# Designing a minibinder against a Bacillales spore coat protein

The target is a spore coat protein from Bacillales: MKNCCICEEMKVLWKEQKMLAEFCKGFRFVHLPKMKDTIPFMLQSSDEHVPFTAIIDGGTTSYFRLEKLDDNCRAQLTLLKPIDFKGRLAVTPEDLYALKKTSLCIHVEICSFCAITPLSIDLIDRPLPIIESKM

The starting binder is: QAASFSFFSDGHFFFLRLQLALFLARFLKQVQQEIAELERNGRISSDEARRLRRFLRRRRRRLRRFLRRIRRR

The predicted pose of the binder on its target:
């Protein structure tokens, strides 16, 4: 059984993500916005402390959802598509407005990273702004 | 780094859990408002609204327990 400090943090994140998902479940008779079941996060590489980046359709992403974590700290991550305020692929971190789940998954060894940076849950499926003048 | 691990174990988890608590409180308020709107416009019955409000109370109790856990080490 492999373990490390970063893996223990990932286990906590996973527990809290499960709690979030369970907490939002059960309102099926109410017309609600999409239920939140994701704590988005970034990973930093141990070599350069740079964001770990994966390839998606039309670009890259540094944003992930934890799908599975085994006893040897190997994780399955869903790739999250970064979206700007116009609904397009966000190219830079400054353009990040929302995150959407993709069907793409990767497998990583959690202990090869040096940091986990959780992001706001509100980024997940954040509705695009209405562009209008307000008084 | 041992200092980094200690900080993430205590402080980082505190901020993650605080973010979760704030989100869950907003979510439950949104649910409460939606139940009221659906009842007002006739899309759910008063009986259905009462059942959903009971479920909402149970979730609020769970949130209070979660908040107590945040303060504990």
């Amino acid at each position: 059984m492999k373990n490390c400090c970063i893996c223990e943090e990932m286990k906590v994140l996973w527990k809290e993500q499960k709690m979030l998902a369970e907490f939002c479940k059960g309102f099926r008779f109410v017309h609600l916005p999409k239920m939140k079941d994701t704590i988005p996060f970034m990973l930093q590489s141990s070599d350069e402390h740079v964001p770990f980046t994966a390839i998606i359709d039309g670009g890259t992403t540094s944003y992930f959802r934890l799908e599975k974590l085994d006893d040897n700290c190997r994780a399955q991550l869903t790739l999250l598509k970064p979206i700007d305020f116009k609904g397009r692929l966000a190219v830079t971190p400054e353009d990040l407005y929302a995150l959407k789940k993709t069907s793409l998954c990767i497998h990583v060894e959690i202990c090869s990273f040096c940091a986990i940076t959780p992001l706001s849950i509100d980024l997940i499926d954040r509705p695009l702004p209405i562009i209008e003048s307000k008084m | 780094q041992a200092a980094s691990f200690s900080f993430f174990s205590d402080g980082h988890f505190f901020f993650l859990r605080l973010q979760l608590a704030l989100f869950l409180a907003r979510f439950l308020k949104q649910v409460q408002q939606e139940i009221a709107e659906l009842e007002r416009n006739g899309r759910i019955s008063s009986d259905e609204a009462r059942r959903l409000r009971r479920f909402l109370r149970r979730r609020r109790r769970r949130l209070r327990r979660f908040l107590r856990r945040i303060r504990r080490r």

All structures and binding outcomes here come from computed models of the complex, not from measurements.

## Trial 1

Does the binder gain or lose affinity with leucine in place of Arg17, methionine in place of Leu28, aspartate in place of Glu34 and phenylalanine in place of Leu38?

Result: Predicted affinity falls sharply, so the starting binder remains the working design. The variant cannot be placed reliably on the target. Removing Arg17's salt bridge to target Glu16, or shortening Glu34 beside target His31 and Leu32, may contribute, but no mutation can be singled out.

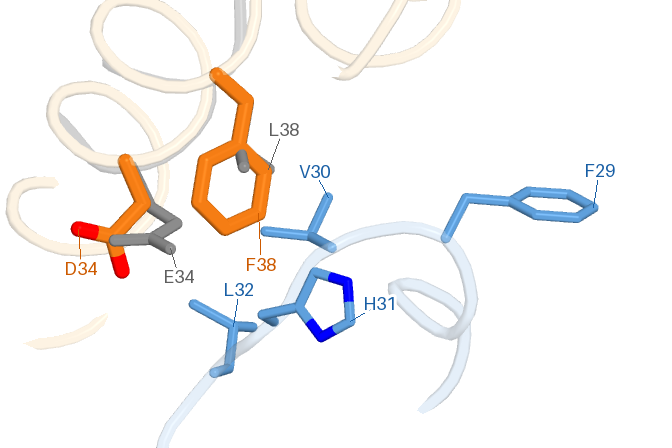
Aspartate in place of Glu34 and phenylalanine in place of Leu38, overlaid on the earlier pose near target Phe29, His31 and Leu32, with old side chains gray, new ones orange and target residues blue. Each close-up shows one of several predicted models, with close polar atoms joined by dashes; a bond that most other predictions lack is treated as absent in the text.

## Trial 2

True or false: threonine in place of His12 and glutamate in place of Leu24 would cost the binder some binding.

Result: True, the predicted loss is large, and both are dropped. No dependable pose emerges. His12 only grazes the target, whereas Leu24 rests against target Phe23, so a charge on that nonpolar surface is the likelier cause.

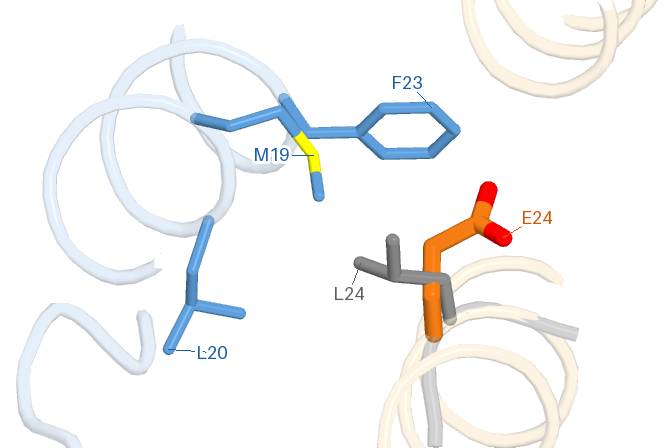
Glutamate in place of Leu24, overlaid on the earlier pose near target Met19, Leu20 and Phe23.

## Trial 3

Briefly, what does serine in place of binder Arg59 do to binding?

Result: It impairs modelled binding and is set aside. Arginine lies against target Phe23 and Phe27 and hydrogen-bonds to the former's backbone. Serine keeps only the Phe23 packing and is probably too small to cover this surface.

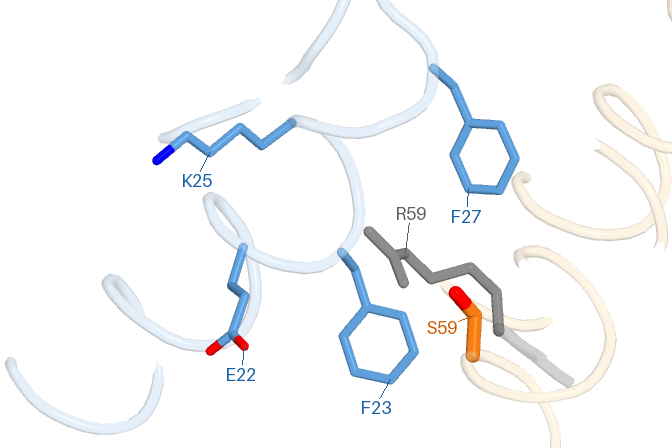
Serine in place of Arg59, near target Phe23 and Phe27.

## Trial 4

Would phenylalanine in place of Leu24 and lysine in place of Arg26 make this binder worse or better at binding?

Result: Better, by prediction, and both join the working design. Leu24 touches only target Phe23, while the broader ring spans target Met19, Leu20 and Phe23. Lys26 gives up arginine's salt bridge to target Asp122. The added nonpolar contact plausibly outweighs that loss, though this trial does not separate the mutations.

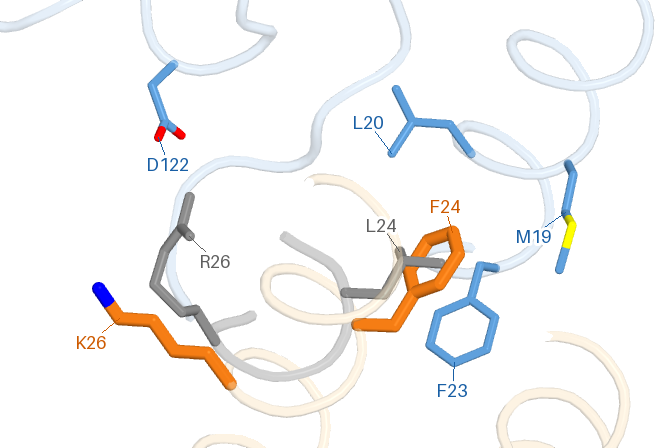
Phenylalanine in place of Leu24 and lysine in place of Arg26, with target Met19, Leu20, Phe23 and Asp122.

## Trial 5

Does the binder gain or lose affinity with threonine in place of Gln19, tyrosine in place of Phe27, methionine in place of Gln30 and phenylalanine in place of Leu63?

Result: It loses much of its computed affinity, and none is kept. In the working design, Gln19 hydrogen-bonds to target Ser120 and the Ile121 backbone, while the other positions meet target Phe23, Cys24, Phe27 and Pro33. The variant's pose is too uncertain to show which change matters.

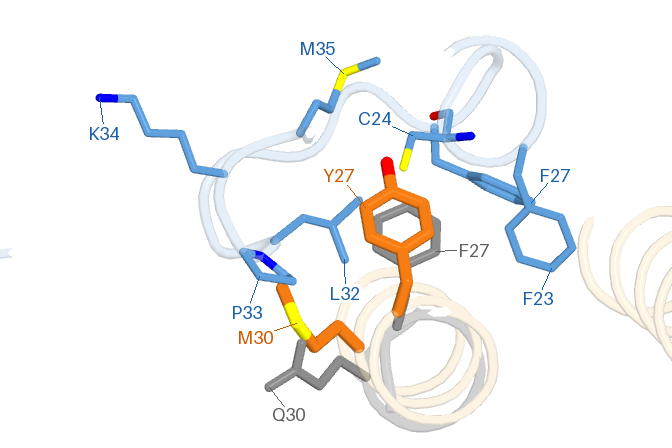
Tyrosine in place of binder Phe27 and methionine in place of Gln30, overlaid on the earlier pose near target Cys24, Phe27 and Pro33.

## Trial 6

True or false: methionine in place of Leu28 would weaken the binder's hold.

Result: True in the model, so leucine stays. Both side chains touch target Phe23, leaving no local explanation. Elsewhere, binder Phe13, Arg59 and Arg62 lose some packing, and Asp10 approaches the like-charged target Glu9.

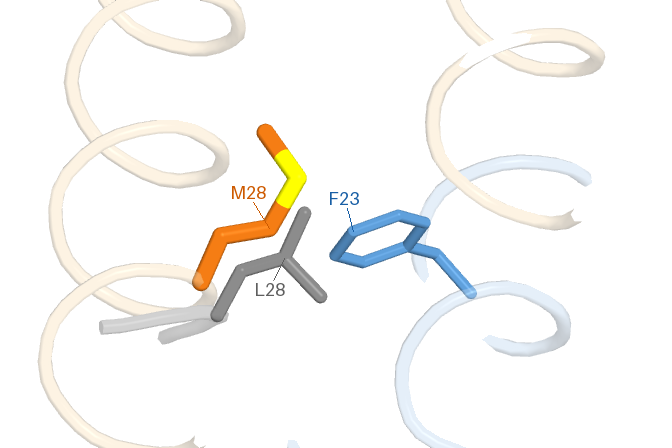
Methionine in place of Leu28, beside target Phe23.

## Trial 7

In short, how does tyrosine in place of binder Phe66 affect binding?

Result: No clear effect is predicted, and phenylalanine stays. Either ring contacts target Met19. Tyrosine adds a hydrogen bond to target Glu16, which may only repay the cost of taking those polar groups away from water.

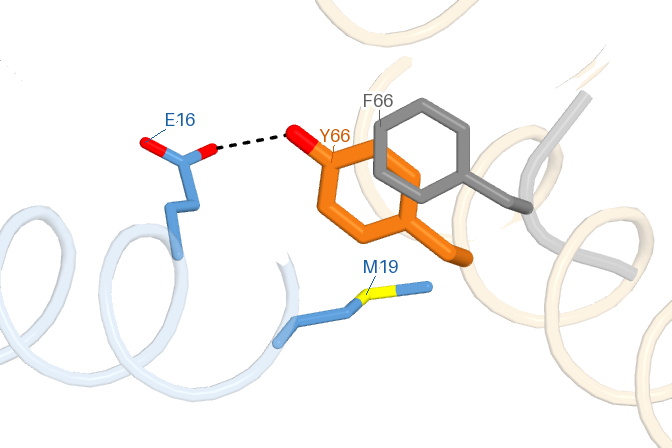
Tyrosine in place of Phe66, with target Glu16 and Met19.

## Trial 8

Would the binder fare worse or better with tyrosine in place of Phe23, valine in place of Phe27, and glutamate in place of both Gln30 and Leu52?

Result: Better binding is predicted, and all four are carried forward. Tyr23 keeps contact with target Leu20, Lys36 and Ile121 and adds a hydrogen bond to the Lys36 backbone. On the second helix, Glu52 retains leucine's contact with target Phe29 and hydrogen-bonds to the backbone of target Arg28, Phe29 and Val30. Val27 trades target Phe27 for Met35, and position 30 shifts from target Pro33 to Leu32.

Loops often leave backbone groups free to bond, so the new hydrogen bonds are a plausible cause, although no mutation is tested alone here.

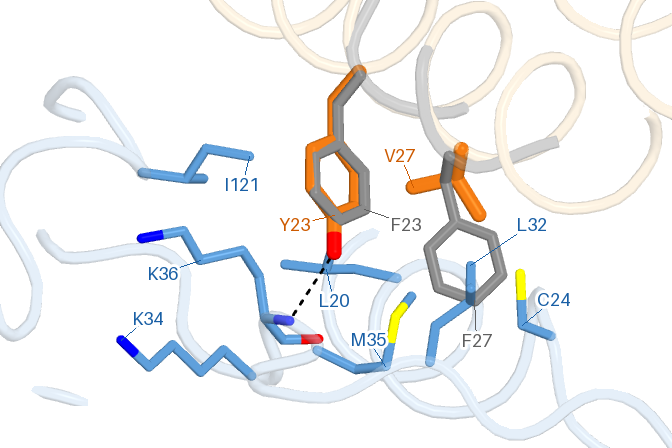
Tyrosine in place of binder Phe23 and valine in place of binder Phe27, near target Leu20, Cys24, Met35, Lys36 and Ile121.

## Trial 9

Does the binder gain or lose affinity with phenylalanine in place of Arg59?

Result: It gains predicted affinity and becomes the working design. Arginine's hydrogen bonds to the backbone of target Phe23 and Lys25 disappear, and the ring settles against target Met19 and Phe23. Given serine's poorer showing, this site appears to reward nonpolar bulk.

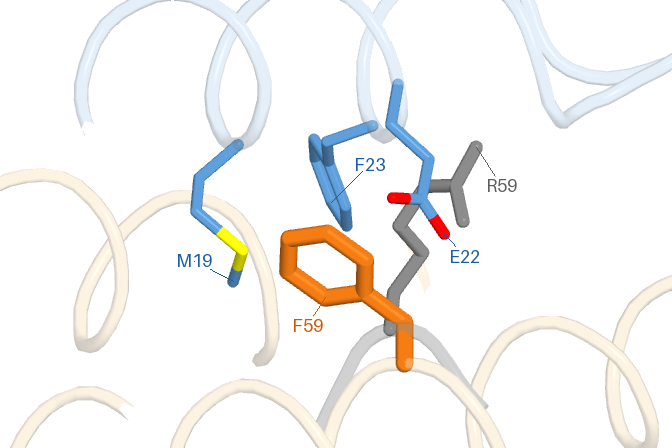
Phenylalanine in place of Arg59 near target Met19, Glu22 and Phe23, with the old binder overlaid on the new pose.

## Trial 10

True or false: leucine in place of Phe24 would cost the binder some affinity.

Result: True, the computed loss is large, and Phe24 stays. Leucine reaches target Leu20 but misses Met19 and Phe23, and binder Gln19 loses hydrogen bonds to target Ile121 and Asp122. This lone reversal supports crediting the ring in trial 4.

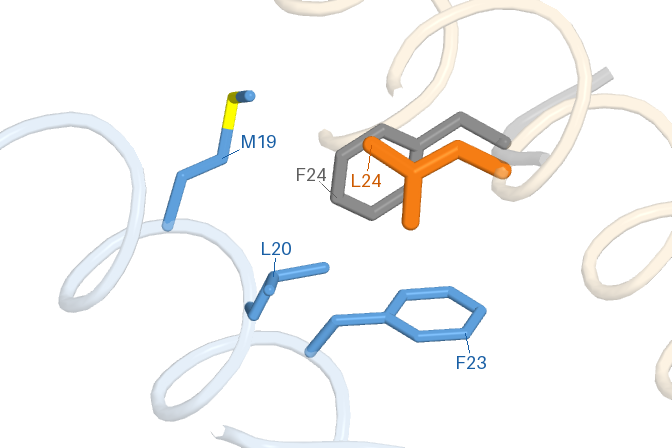
Leucine in place of Phe24, facing target Met19, Leu20 and Phe23.

## Trial 11

Briefly, what does glutamine in place of binder Glu48 do to binding?

Result: Essentially nothing in the model, and it is not adopted. Both side chains lean on target Phe29, suggesting that this contact does not need a charge.

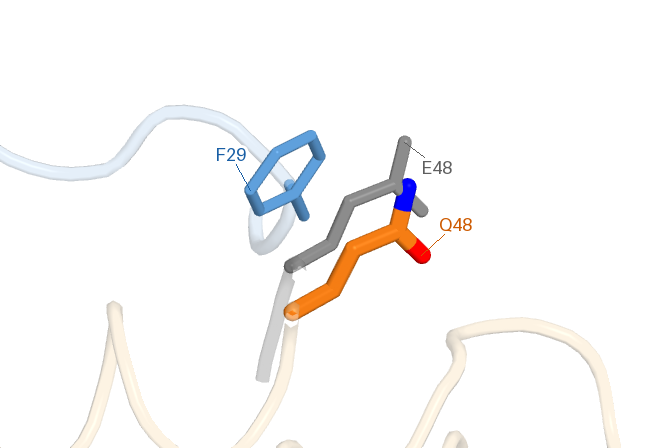
Glutamine in place of Glu48, beside target Phe29.

## Trial 12

Would isoleucine in place of binder Phe24 make binding worse or better?

Result: Far worse, by prediction, so it is discarded. Of the ring's partners, only target Leu20 remains, and binder Gln19 again loses hydrogen bonds. A branched aliphatic side chain apparently cannot cover the same breadth of target helix.

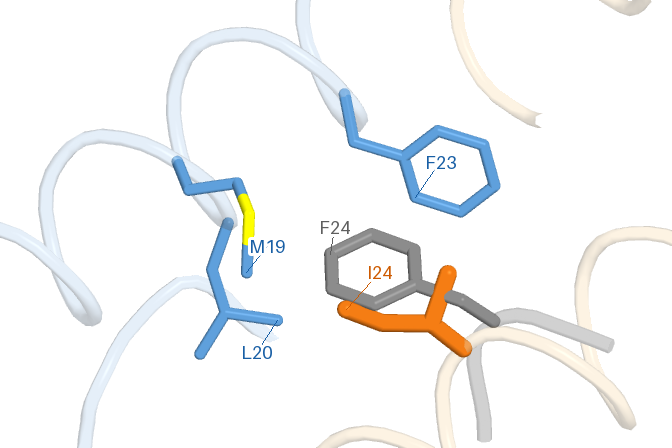
Isoleucine in place of Phe24, facing target Met19, Leu20 and Phe23.

## Trial 13

Does the binder gain or lose affinity with methionine in place of Phe66?

Result: It loses modelled affinity, and Phe66 is retained. The ring now lies along target Lys15, Glu16 and Met19, whereas methionine meets only Met19. Since tyrosine is tolerated, a broad aromatic face seems to be what counts.

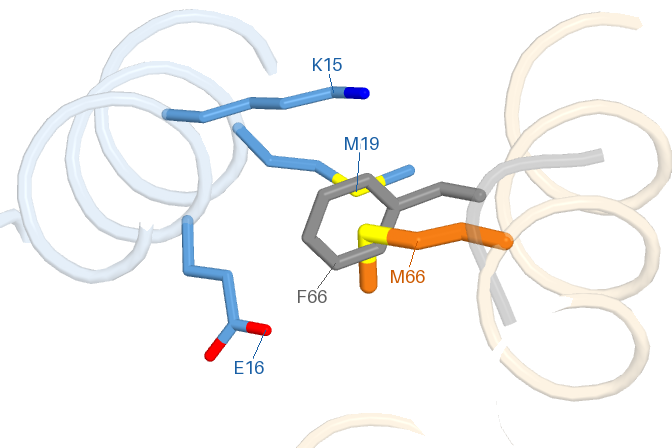
Methionine in place of Phe66, near target Lys15, Glu16 and Met19.

## Trial 14

True or false: proline in place of Ala2 would cost the binder some binding.

Result: False, predicted binding is retained, though the mutation is not kept. Neither residue makes lasting contact with the target from this loop at the start of the chain.

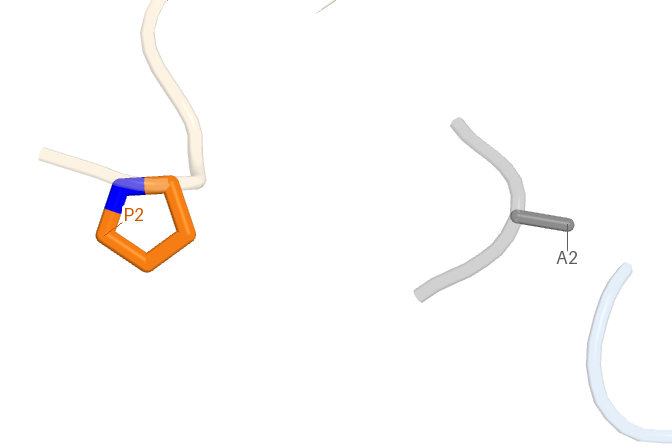
Proline in place of Ala2, with the old binder overlaid on the new pose.

## Trial 15

In short, how do asparagine in place of binder Gln1 and glutamine in place of Glu48 affect binding?

Result: Computed binding is about the same, and the working design stands. Position 1 has no stable target partner either way, and Gln48 again preserves the contact with target Phe29.

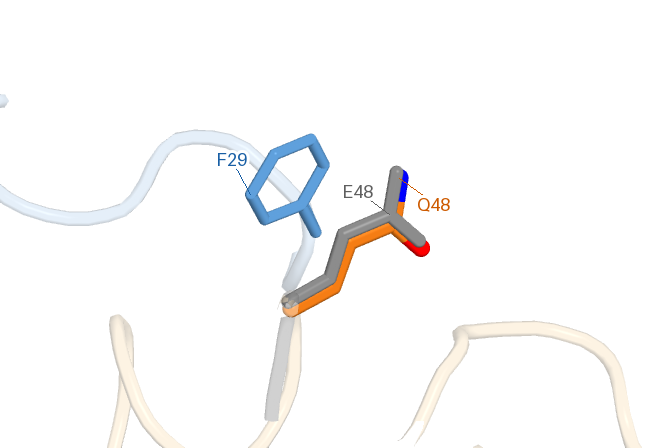
Glutamine in place of Glu48, next to target Phe29.

## Trial 16

Would the binder fare worse or better with alanine in place of Leu16, arginine in place of Gln19, isoleucine in place of Val27 and valine in place of Leu28?

Result: Neither, by prediction, and none is adopted. Ala16 loses target Ile39, Arg19 lacks glutamine's hydrogen bonds, and Val28 falls short of target Phe23. However, Ile27 adds contacts with target Lys34 and Met35, and binder Glu30 forms a salt bridge with that lysine. The gains and losses may cancel.

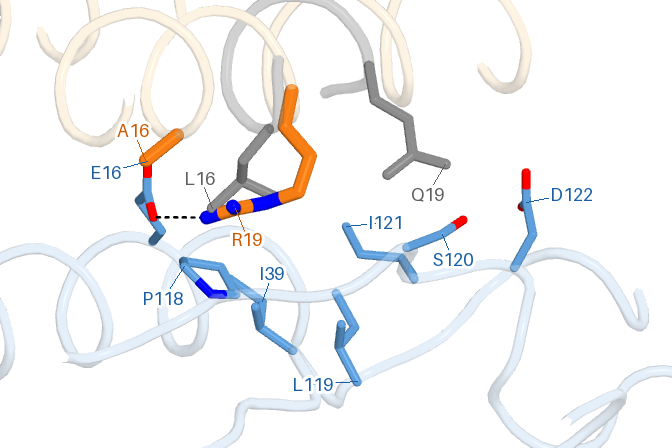
Arginine in place of Gln19 and alanine in place of Leu16, near target Ile39, Pro118, Ser120, Ile121 and Asp122.

## Trial 17

Does the binder gain or lose affinity with leucine in place of Phe55?

Result: Neither; expected affinity hardly moves, and Phe55 stays. Leucine keeps target Phe27 but lets go of target Phe23 and Gly26. Binder Leu28 picks up target Phe27, which may partly compensate.

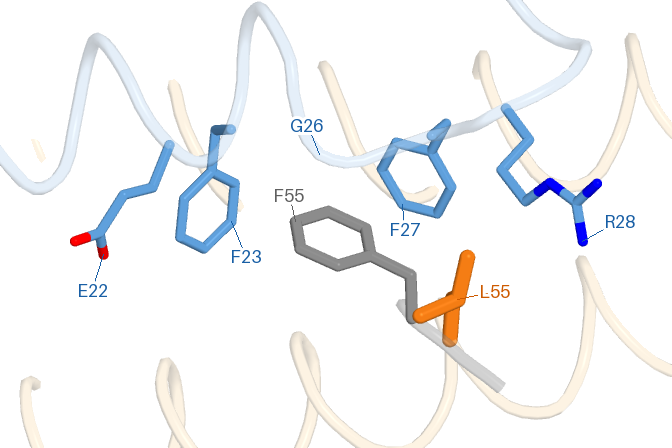
Leucine in place of Phe55, near target Phe23, Gly26 and Phe27.

## Trial 18

True or false: methionine in place of Phe24 would weaken the binder's hold.

Result: True, modelled binding drops steeply, and Phe24 remains. Methionine touches target Met19 but not Leu20 or Phe23. As with leucine and isoleucine, being hydrophobic seems insufficient without the ring's breadth.

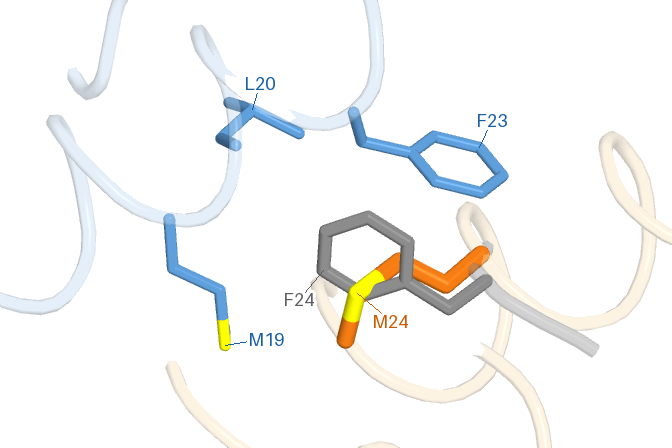
Methionine in place of Phe24, facing target Met19, Leu20 and Phe23.

## Trial 19

Briefly, what does aspartate in place of binder Tyr23 do to binding?

Result: It severely impairs predicted binding and is rejected. No trustworthy pose is found. Aspartate probably cannot reproduce tyrosine's hydrogen bond to the target Lys36 backbone, and it would put a charge where the ring meets nonpolar target Leu20 and Ile121.

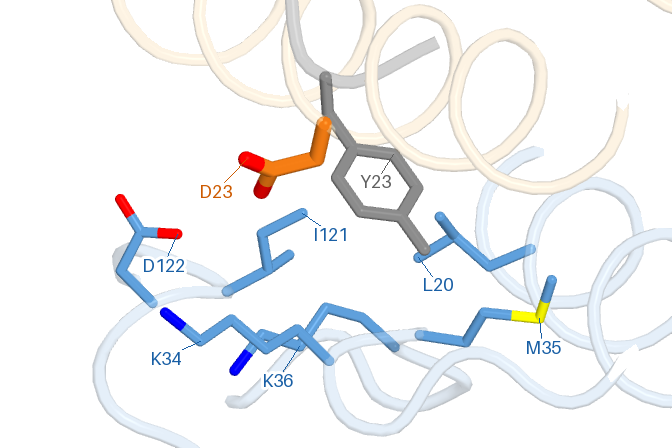
Aspartate in place of Tyr23, overlaid on the earlier pose near target Leu20, Lys36 and Ile121.

## The best design

The best design combines the mutations of trials 4, 8 and 9. Its interface is modelled with confidence, and it is predicted to bind far better than the starting binder.

Its sequence is: QAASFSFFSDGHFFFLRLQLALYFAKVLKEVQQEIAELERNGRISSDEARRERRFLRRFRRRLRRFLRRIRRR

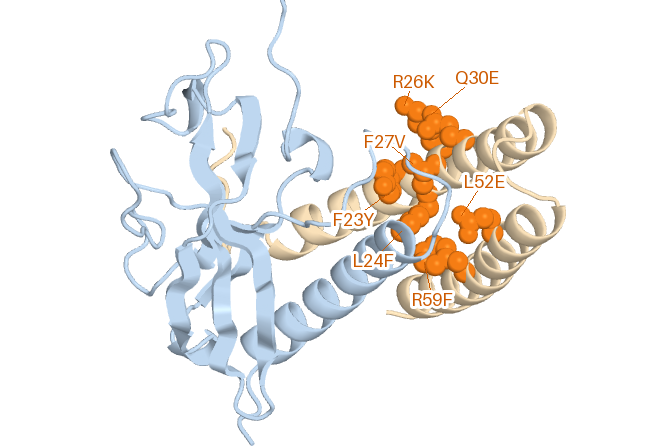
The whole final complex, with the target pale blue, the binder pale orange and side chains that differ from the start as orange spheres.

## What does this target want from a binder?

The predictions favor aromatic rings against the target helix bearing Met19, Leu20 and Phe23. Binder Phe24 spans all three, and leucine, isoleucine and methionine each do far worse. Binder position 59 prefers phenylalanine to arginine or serine, while position 66 accepts phenylalanine or tyrosine.

Around that patch, the models favor a design that hydrogen-bonds to the target's loop backbone, through binder Tyr23 to target Lys36 and binder Glu52 to target Arg28 through Val30, although those mutations arrive together. Binder Gln19 bonds to target Ser120 through Asp122 but can be replaced when other positions also change. Binder positions 1, 2, 48 and 55 tolerate the substitutions tried.

The predictions argue against aspartate at binder position 23, nonaromatic side chains at 24, a small residue at 59, and methionine at 28 or 66.